# Nanobody substitutions against SINA-like 6

A phenylalanine, on a loop between a cysteine and a leucine, is the most distinctive residue of this site on the putative E3 ubiquitin-protein ligase SINA-like 6 from Andropogoneae. The binder is a nanobody. Every structure and every effect on binding described here is computed, not measured.

Target sequence: MVHDLTVVDEDVLNCGVCFLPLKPPIFQCAVGYALCSSCSDELKDARKCHLCGVAMPGGYQRCHVLERVVDSIRSPCPHAAYGCDATPVYHAGEEHLRQCPHAPCHCPAGDGCSFVGSVTTLVEHLTAAHSWPCTAEDRPGYTFDVNLRDGFNFLTARRPQQCKYCWQELITNTRV

Starting nanobody: EVQLVESGGGLVQAGGSLRLSCVASGIIIEDDPMAWYRQPPGNERDWVATIREDRTGYADSVKGRFTVSRDNAKNTLYLQMNSLEPEDTATYYCWDGYDKIWGQGTLVTVSS

Computed backbone of the complex, before any changes:
Amino acid sequence: MVHDLTVVDEDVLNCGVCFLPLKPPIFQCAVGYALCSSCSDELKDARKCHLCGVAMPGGYQRCHVLERVVDSIRSPCPHAAYGCDATPVYHAGEEHLRQCPHAPCHCPAGDGCSFVGSVTTLVEHLTAAHSWPCTAEDRPGYTFDVNLRDGFNFLTARRPQQCKYCWQELITNTRV
Amino acid sequence: EVQLVESGGGLVQAGGSLRLSCVASGIIIEDDPMAWYRQPPGNERDWVATIREDRTGYADSVKGRFTVSRDNAKNTLYLQMNSLEPEDTATYYCWDGYDKIWGQGTLVTVSS
């Protein structure tokens, strides 16, 4: 049983030319140095490996074994401390980060505030530390009254149906 | 439009040094995987060095002699070449691995 592996040389999981994470399809030279499909396409006319110089009359070849290896490697999301349970495949980690719902929120109040936390704790922080009025939408699609105050005001969606991004956009509004 | 323009090539004696520059215009190269390739006379293009963020990689033939770096404020990629050998004679090309853009090349000739 394999647990808690450490990759000492992270370059073994990345393209030898562009350093981006390897994802299928993956190509190799005659010796076994790996590169991504994009770099392989740029080097398709090669009679020798651009990484090591060894002759390869058939060009770069697809490496199915390494494809299976990289598809088997998962890493916890860096936002696990903020409640993210995701363990994306290594080569999908950056895409997950761009869409991660647990990405920590920084306080938009600016100078002097170093708060970082979840969406929920940010709303509490804004009202408690900065006295920003918060109005929760009572029923989606209905009109409701809002009492605006001096400074920044923001609106949060109470129960967004399938629209999780509305929470992030509403919380990041900085002025009314 | 979008361009990568190399400079700094020339004739140098074996054991000498050169610094190549690649200035990007029309794109921002910050955080892109940027690379140097070289094409020896009559041969295919070979990978030399890549930089992405803080990480660098080098072909075995240039390790310890060449250093790739960049200045994001100037949108410029560099290749410092030390202890040059006649086998380093080539046209050197800058490459943006994200946008798949090549420069025009700069010739380096190393005489013995």

Residues are numbered sequentially along each chain, not by an antibody scheme. All substitutions are in the binder, and each design is built on the running best, initially the starting nanobody.

## Arg55→Pro + Thr56→Ser

Does binding drop with Arg55→Pro + Thr56→Ser?

Yes, it is predicted to drop. In CDR2, Arg55 forms a salt bridge with the target's Asp11 and lies against its Phe19, which Thr56 only grazes. The variant has no reliable pose. Proline removes the charge and constrains the backbone, though the serine may contribute too.

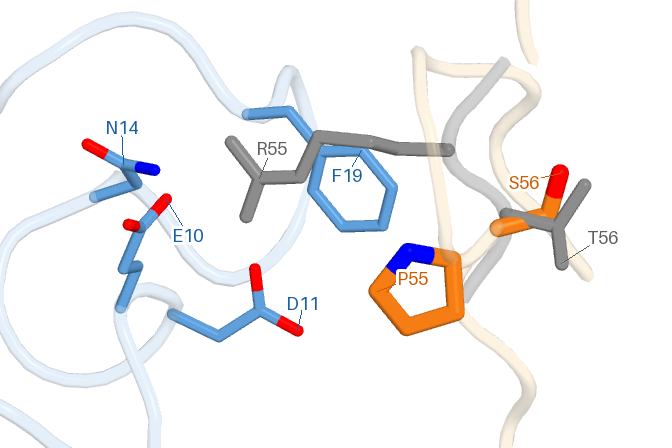
Arg55→Pro + Thr56→Ser laid onto the earlier pose near target Asp11 and Phe19, with old side chains gray, new ones orange and target residues blue. Throughout, dashed lines are the polar contacts of just the one model drawn; only those that persist from model to model count as bonds in the text.

## Thr50→Val

Is Thr50→Val worth making?

Probably not; binding is predicted to fall. Thr50, in CDR2, nestles against the target's Val17, Cys18 and Phe19 and hydrogen-bonds to the Val17 backbone. With valine, the binder cannot be placed confidently. Valine has nearly the same shape but no hydroxyl, which suggests that the hydrogen bond matters.

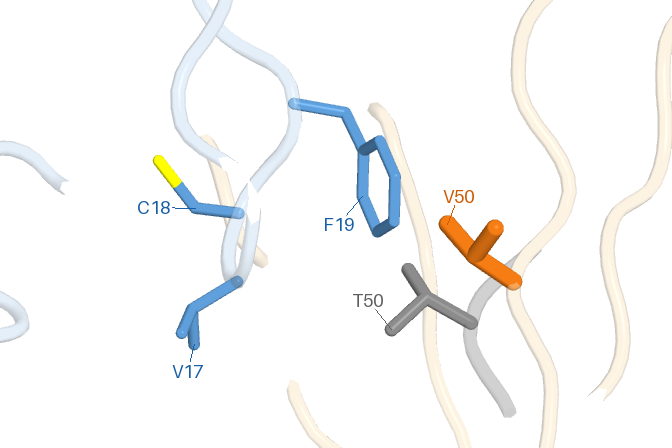
Thr50→Val beside target Val17, Cys18 and Phe19.

## Arg52→Gln

How does Arg52→Gln affect the bound state?

It is predicted to be destabilised. Arg52, also in CDR2, rests on the target's Phe19 and makes a salt bridge with its Glu94. Glutamine is shorter and neutral, so it cannot supply that bridge, a likely reason why no convincing pose emerges.

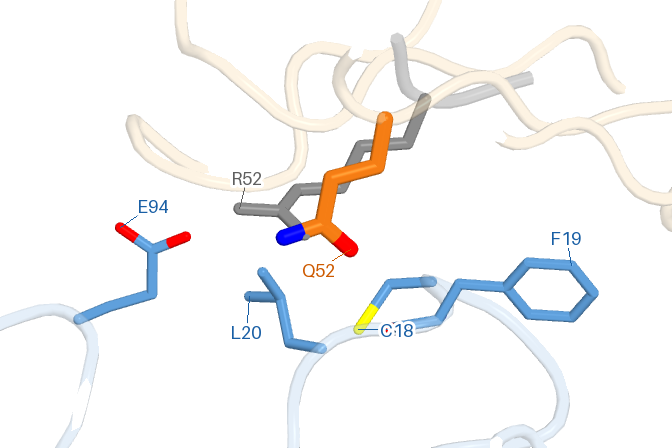
Arg52→Gln with target Phe19 and Glu94.

## Pro33→Ala + Arg52→Glu

Would a Pro33→Ala + Arg52→Glu variant beat the running best?

Probably not; it is expected to fall short, and its placement is uncertain. Pro33 in CDR1 originally sits against the target's Leu20. Alanine offers less surface there, while glutamate at 52 would face the like charge of target Glu94. Either could be responsible.

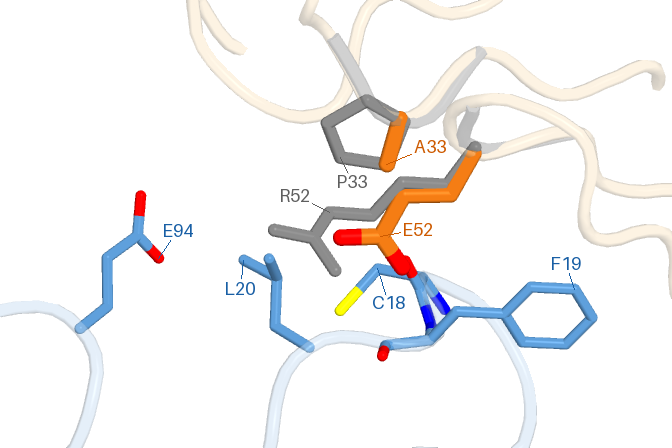
Pro33→Ala + Arg52→Glu laid onto the earlier pose, near target Phe19, Leu20 and Glu94.

## Pro33→Leu + Arg55→His

Is my colleague right that Pro33→Leu + Arg55→His binds more poorly than the running best?

Yes, according to the prediction, which finds no dependable pose. Leucine may crowd the spot where Pro33 meets the target's Leu20. Histidine, short and mostly uncharged, is a poor stand-in for the arginine that pairs with target Asp11. The two effects cannot be separated.

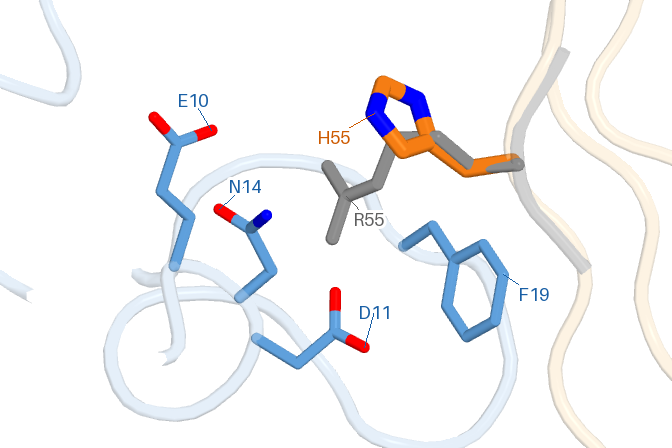
Arg55→His laid onto the earlier pose, near target Asp11 and Phe19.

## Thr50→Ser + Arg55→Glu

Does Thr50→Ser + Arg55→Glu weaken binding?

Yes, weaker binding is predicted, with no settled pose. Serine keeps a hydroxyl but gives up a methyl group beside the target's Val17–Phe19 stretch. Glutamate at 55 would turn attraction to target Asp11 into repulsion, so this design cannot show whether serine alone is tolerated.

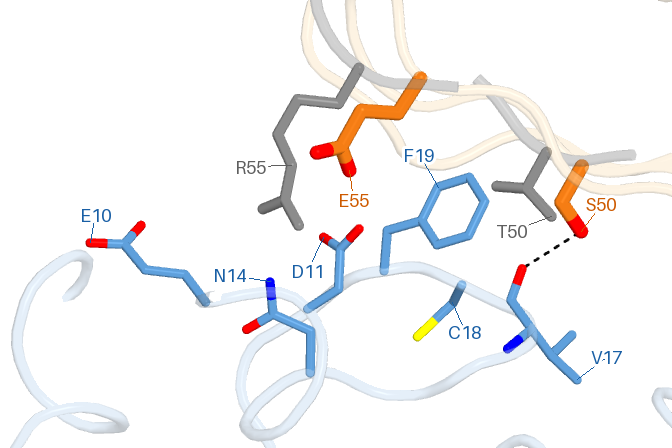
Thr50→Ser + Arg55→Glu near target Asp11, Val17, Cys18 and Phe19.

## Gly57→Asp + Trp95→Phe

Is there anything to gain from Gly57→Asp + Trp95→Phe?

Not for binding; little change is expected, and the running best stays. In CDR2, Gly57 skims the target's Phe19, whereas aspartate makes no lasting contact. In CDR3, Trp95 lies on target Cys18 and Cys39, whereas phenylalanine meets Val17.

The pose shifts. The binder's Trp47 and Thr50 lose their hold on Val17, while its Glu44 reaches target Lys48, its Arg52 pairs with Asp11 and its Tyr98 meets Leu20. Gains and losses appear to cancel.

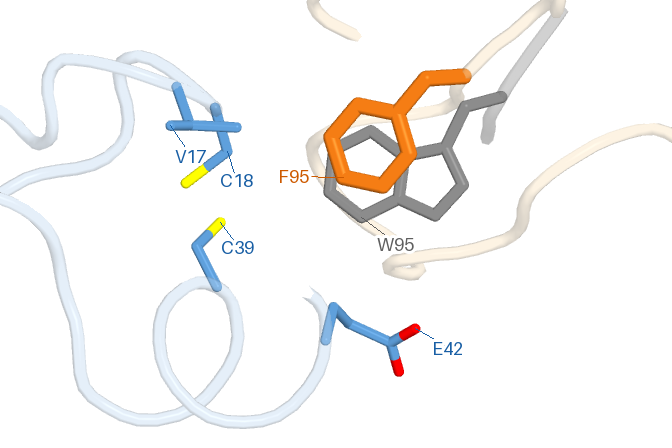
Trp95→Phe with target Val17, Cys18 and Cys39.

## Arg52→Asp

What does Arg52→Asp do to the bound state?

The prediction is a less stable complex, with no trustworthy pose. Aspartate has little length to lay against the target's Phe19 and carries the same charge as its Glu94. Together with the glutamine result, this points to a need for a long, positive side chain.

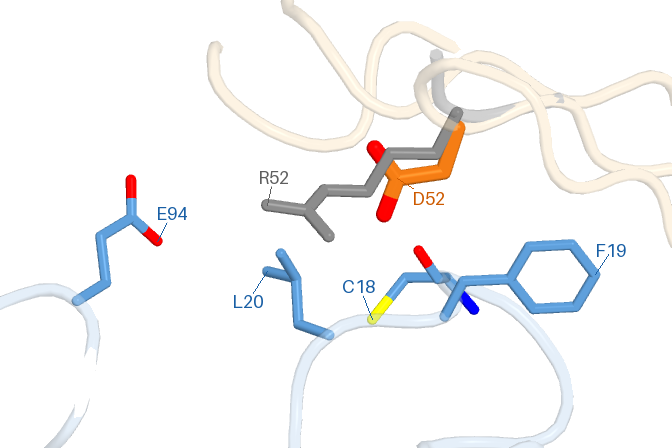
Arg52→Asp laid onto the earlier pose, near target Phe19 and Glu94.

## Asp32→Glu

If the Asp32→Glu variant were built, would it outdo the running best?

Most likely, yes: a large gain is predicted, and it becomes the running best. Neither residue at this CDR1 position touches the target consistently, so local contacts do not explain the gain.

Elsewhere, the binder's Trp47 meets target Leu43, its Asp60 forms a backbone-to-backbone hydrogen bond with His50, and its Tyr98 settles on Leu20. Trp95 loses target Cys39. The longer side chain may act indirectly, by changing how the binder sits.

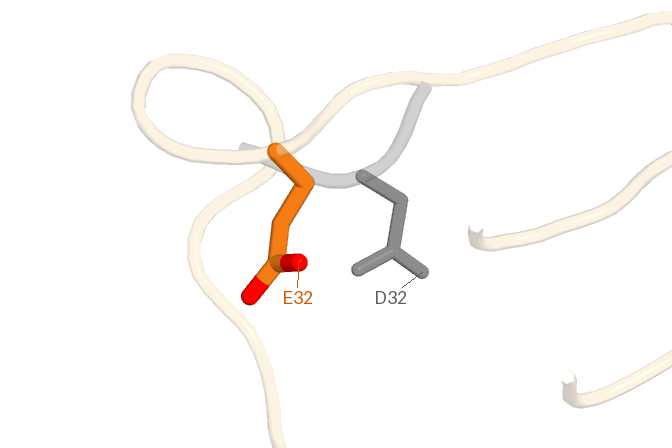
Asp32→Glu, with no target residue close enough to be drawn.

## Ala59→Tyr + Tyr98→Arg

My colleague thinks Ala59→Tyr + Tyr98→Arg weakens binding. Do you agree?

Yes, the prediction sides with your colleague. At the end of CDR2, tyrosine presses on the target's His50, which Ala59 only brushes. In CDR3, Tyr98 touches target Leu20 and hydrogen-bonds to Glu94. Arginine forms a salt bridge with Glu94 instead, but comes close to the target's own Arg98.

The binder's Pro33 gains target Cys18 and its Glu44 escapes the like charge of Asp45, but the Trp47–Leu43 contact and the Asp60–His50 bond disappear. The bulky tyrosine may disturb the neighbouring backbone.

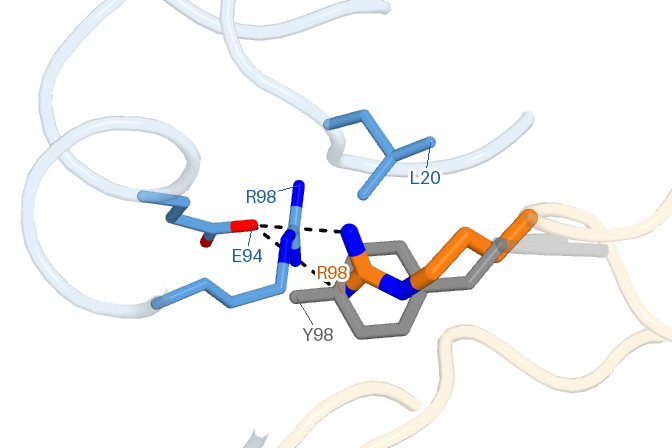
Tyr98→Arg with target Leu20, Glu94 and Arg98.

## Glu53→Gly + Tyr98→Arg

Does binding drop with Glu53→Gly + Tyr98→Arg?

No, it is predicted to climb, and this becomes the running best. Position 53 in CDR2 has no steady target contact before or after. Arginine again trades the tyrosine's contacts for a salt bridge with target Glu94, despite the nearby target Arg98.

Glycine removes a negative charge and may let CDR2 relax, but neither substitution is tested alone. The contrast does make Ala59→Tyr the likelier problem in the previous design.

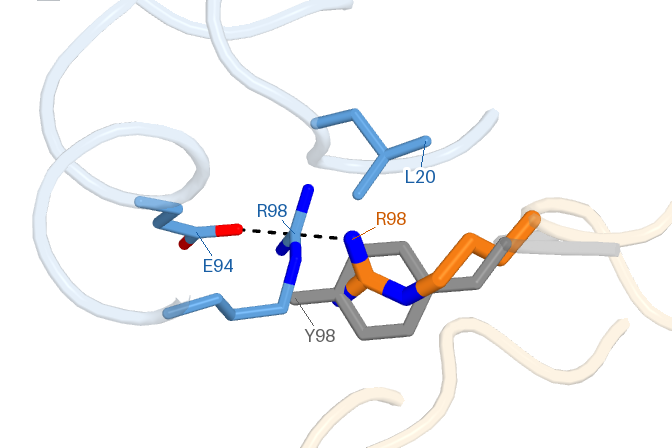
Tyr98→Arg near target Leu20, Glu94 and Arg98.

## Gly97→Pro

Would Gly97→Pro be worthwhile?

Probably not; a loss of binding is predicted. Gly97 in CDR3 makes only glancing contact with the target's Leu20. Proline lies against target Cys18, while the binder's Trp95 loses that same partner. The exchange explains little, but proline may deny the loop a shape that glycine allows.

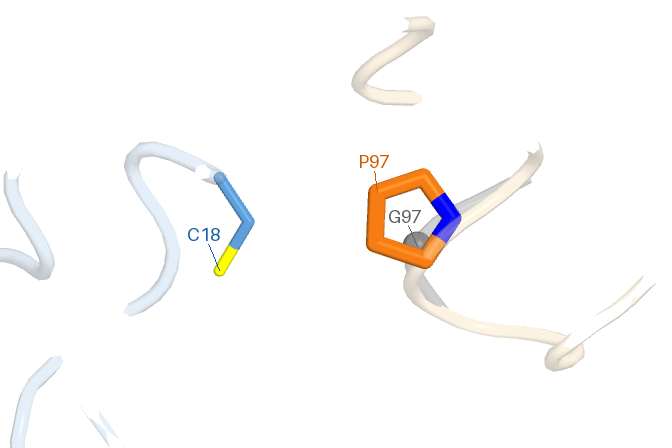
Gly97→Pro beside target Cys18.

## Gly57→Phe + Tyr58→Thr

How would you characterise the effect of Gly57→Phe + Tyr58→Thr on the bound state?

It is predicted to be strongly destabilised. Phenylalanine leans on the target's Phe19, which glycine hardly reaches, while position 58 in CDR2 stays out of steady contact.

The pose moves. The binder's Arg52 and Arg55 gain salt bridges with target Asp11 and Asp9 respectively, its Glu44 leaves Asp45 for the Arg47 backbone, and its Trp47 loses Val17. The new ring may push the binder out of place, although losing Tyr58 could also matter.

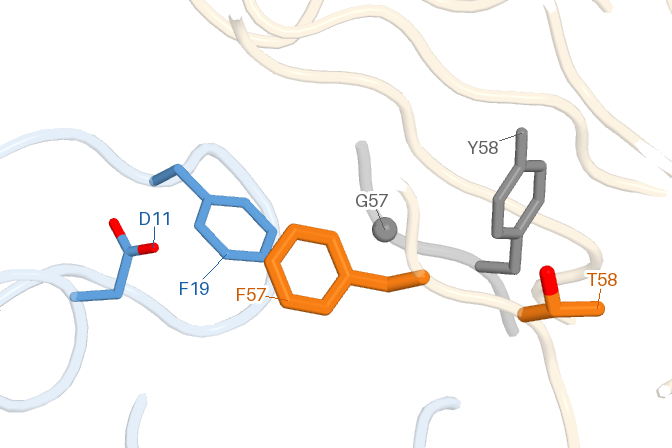
Gly57→Phe + Tyr58→Thr near target Asp11 and Phe19.

## Thr50→Ile + Thr56→Phe

Would Thr50→Ile + Thr56→Phe bind better than the running best?

Probably not; it is expected to fall far short, with no credible pose. Like valine, isoleucine lacks the hydroxyl that presumably bonds to the target's Val17 backbone, and it is larger still. Phenylalanine adds bulk at 56, at the edge of target Phe19, but its share of the loss is unknown.

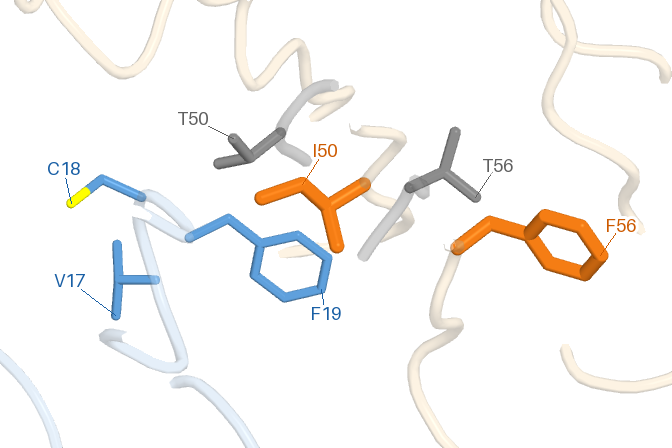
Thr50→Ile + Thr56→Phe with target Val17, Cys18 and Phe19.

## Thr50→Glu + Arg52→Met

Is it true, as my colleague suspects, that Thr50→Glu + Arg52→Met binds more poorly?

Yes, much more poorly in the prediction, which leaves the pose unresolved. In the running best, Arg52 hydrogen-bonds to the target's Phe19 backbone as well as pairing with Glu94. Methionine offers length without the charge or hydrogen-bond donors. Glutamate would force a charge into Thr50's snug place beside target Val17.

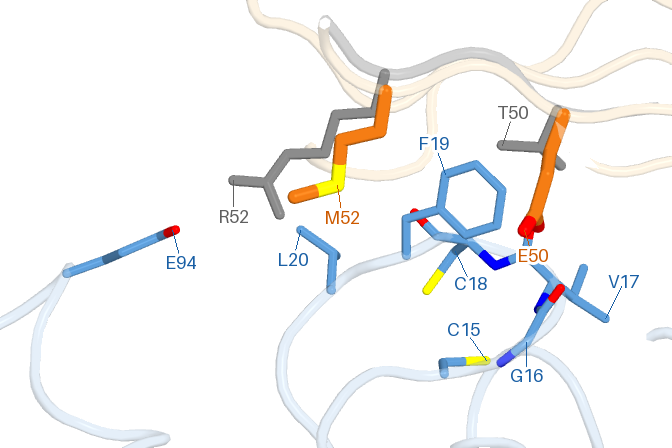
Thr50→Glu + Arg52→Met laid onto the earlier pose, near target Val17, Phe19 and Glu94.

## Thr56→Ile + Trp95→Val

Does Thr56→Ile + Trp95→Val cost any binding?

No, binding is predicted to rise, making this the running best. Isoleucine, like threonine, only grazes the target's Phe19, and valine gives up the tryptophan's contact with Cys18.

The gains appear in the binder's framework. Tyr37 takes over target Leu43 from Trp47, and Arg45 hydrogen-bonds to the backbone of target Glu42. Glu44 swaps its like-charge encounter with target Asp45 for a salt bridge with target Arg47. A smaller residue at 95 may let the framework approach, though neither substitution is isolated.

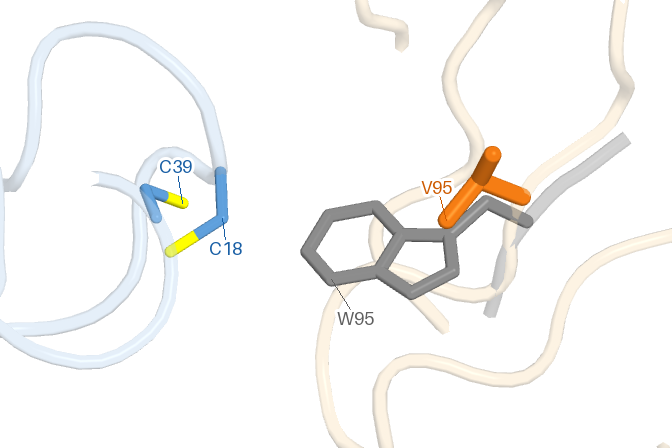
Trp95→Val with target Cys18 and Cys39.

## Gly57→Leu

And is Gly57→Leu worth making?

Probably not; binding is predicted to fall sharply. Leucine makes fuller contact with the target's Phe19 than glycine does, but the binder's Glu44 loses its salt bridge with target Arg47, and its Arg52 loses Leu20. As with phenylalanine, hydrophobic bulk here seems to disturb better contacts. Aspartate, which makes no steady contact, is tolerated alongside Trp95→Phe.

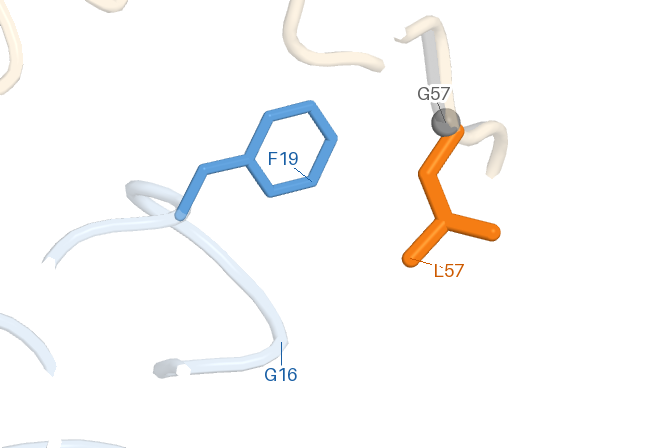
Gly57→Leu beside target Gly16 and Phe19.

## What this target wants from a binder

The best design overall carries Asp32→Glu + Glu53→Gly + Thr56→Ile + Trp95→Val + Tyr98→Arg. It is predicted to bind far better than the start, and its interface is modelled with confidence.

Final nanobody: EVQLVESGGGLVQAGGSLRLSCVASGIIIEDEPMAWYRQPPGNERDWVATIRGDRIGYADSVKGRFTVSRDNAKNTLYLQMNSLEPEDTATYYCVDGRDKIWGQGTLVTVSS

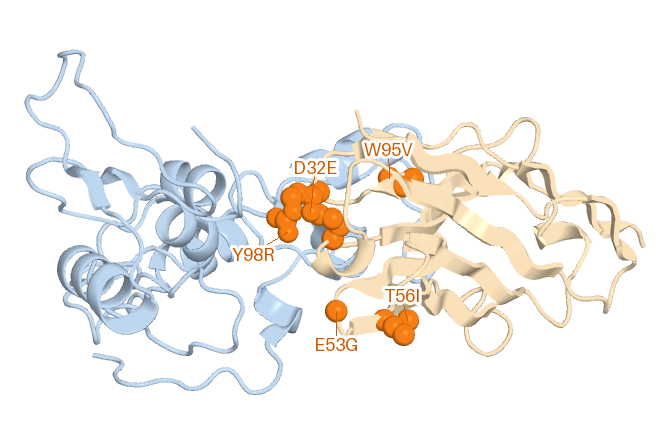
The final complex, with the target pale blue, the binder pale orange and side chains that differ from the start as orange spheres.

The predictions favor a CDR2 that grips the target's Val17–Phe19 loop. Position 50 suits threonine, small and able to hydrogen-bond to the backbone. Positions 52 and 55 suit arginines, which lie against Phe19 and pair with target Glu94 and Asp11 respectively. The binder's Pro33 and Arg98 cover target Leu20, and Arg98 adds another bridge to Glu94.

The framework supplies a further surface, though its residues are not varied here. The binder's aromatic Trp47 covers target Val17, His50 and Leu51, and its Tyr37 covers Leu43. Its Glu44 pairs with target Arg47, and its Asp60 bonds backbone to backbone with Leu51. Its Arg45 and Trp102, with Lys100 from CDR3, gather around target Glu42.

The predictions also favor glutamate at 32 and, as pairs, Gly53 with Arg98 and Ile56 with Val95. They argue against replacing Thr50, removing the positive charge at 52 or 55, putting hydrophobic bulk at 57 or proline at 97, and probably against tyrosine at 59. On this target, a new contact can cost more elsewhere than it adds.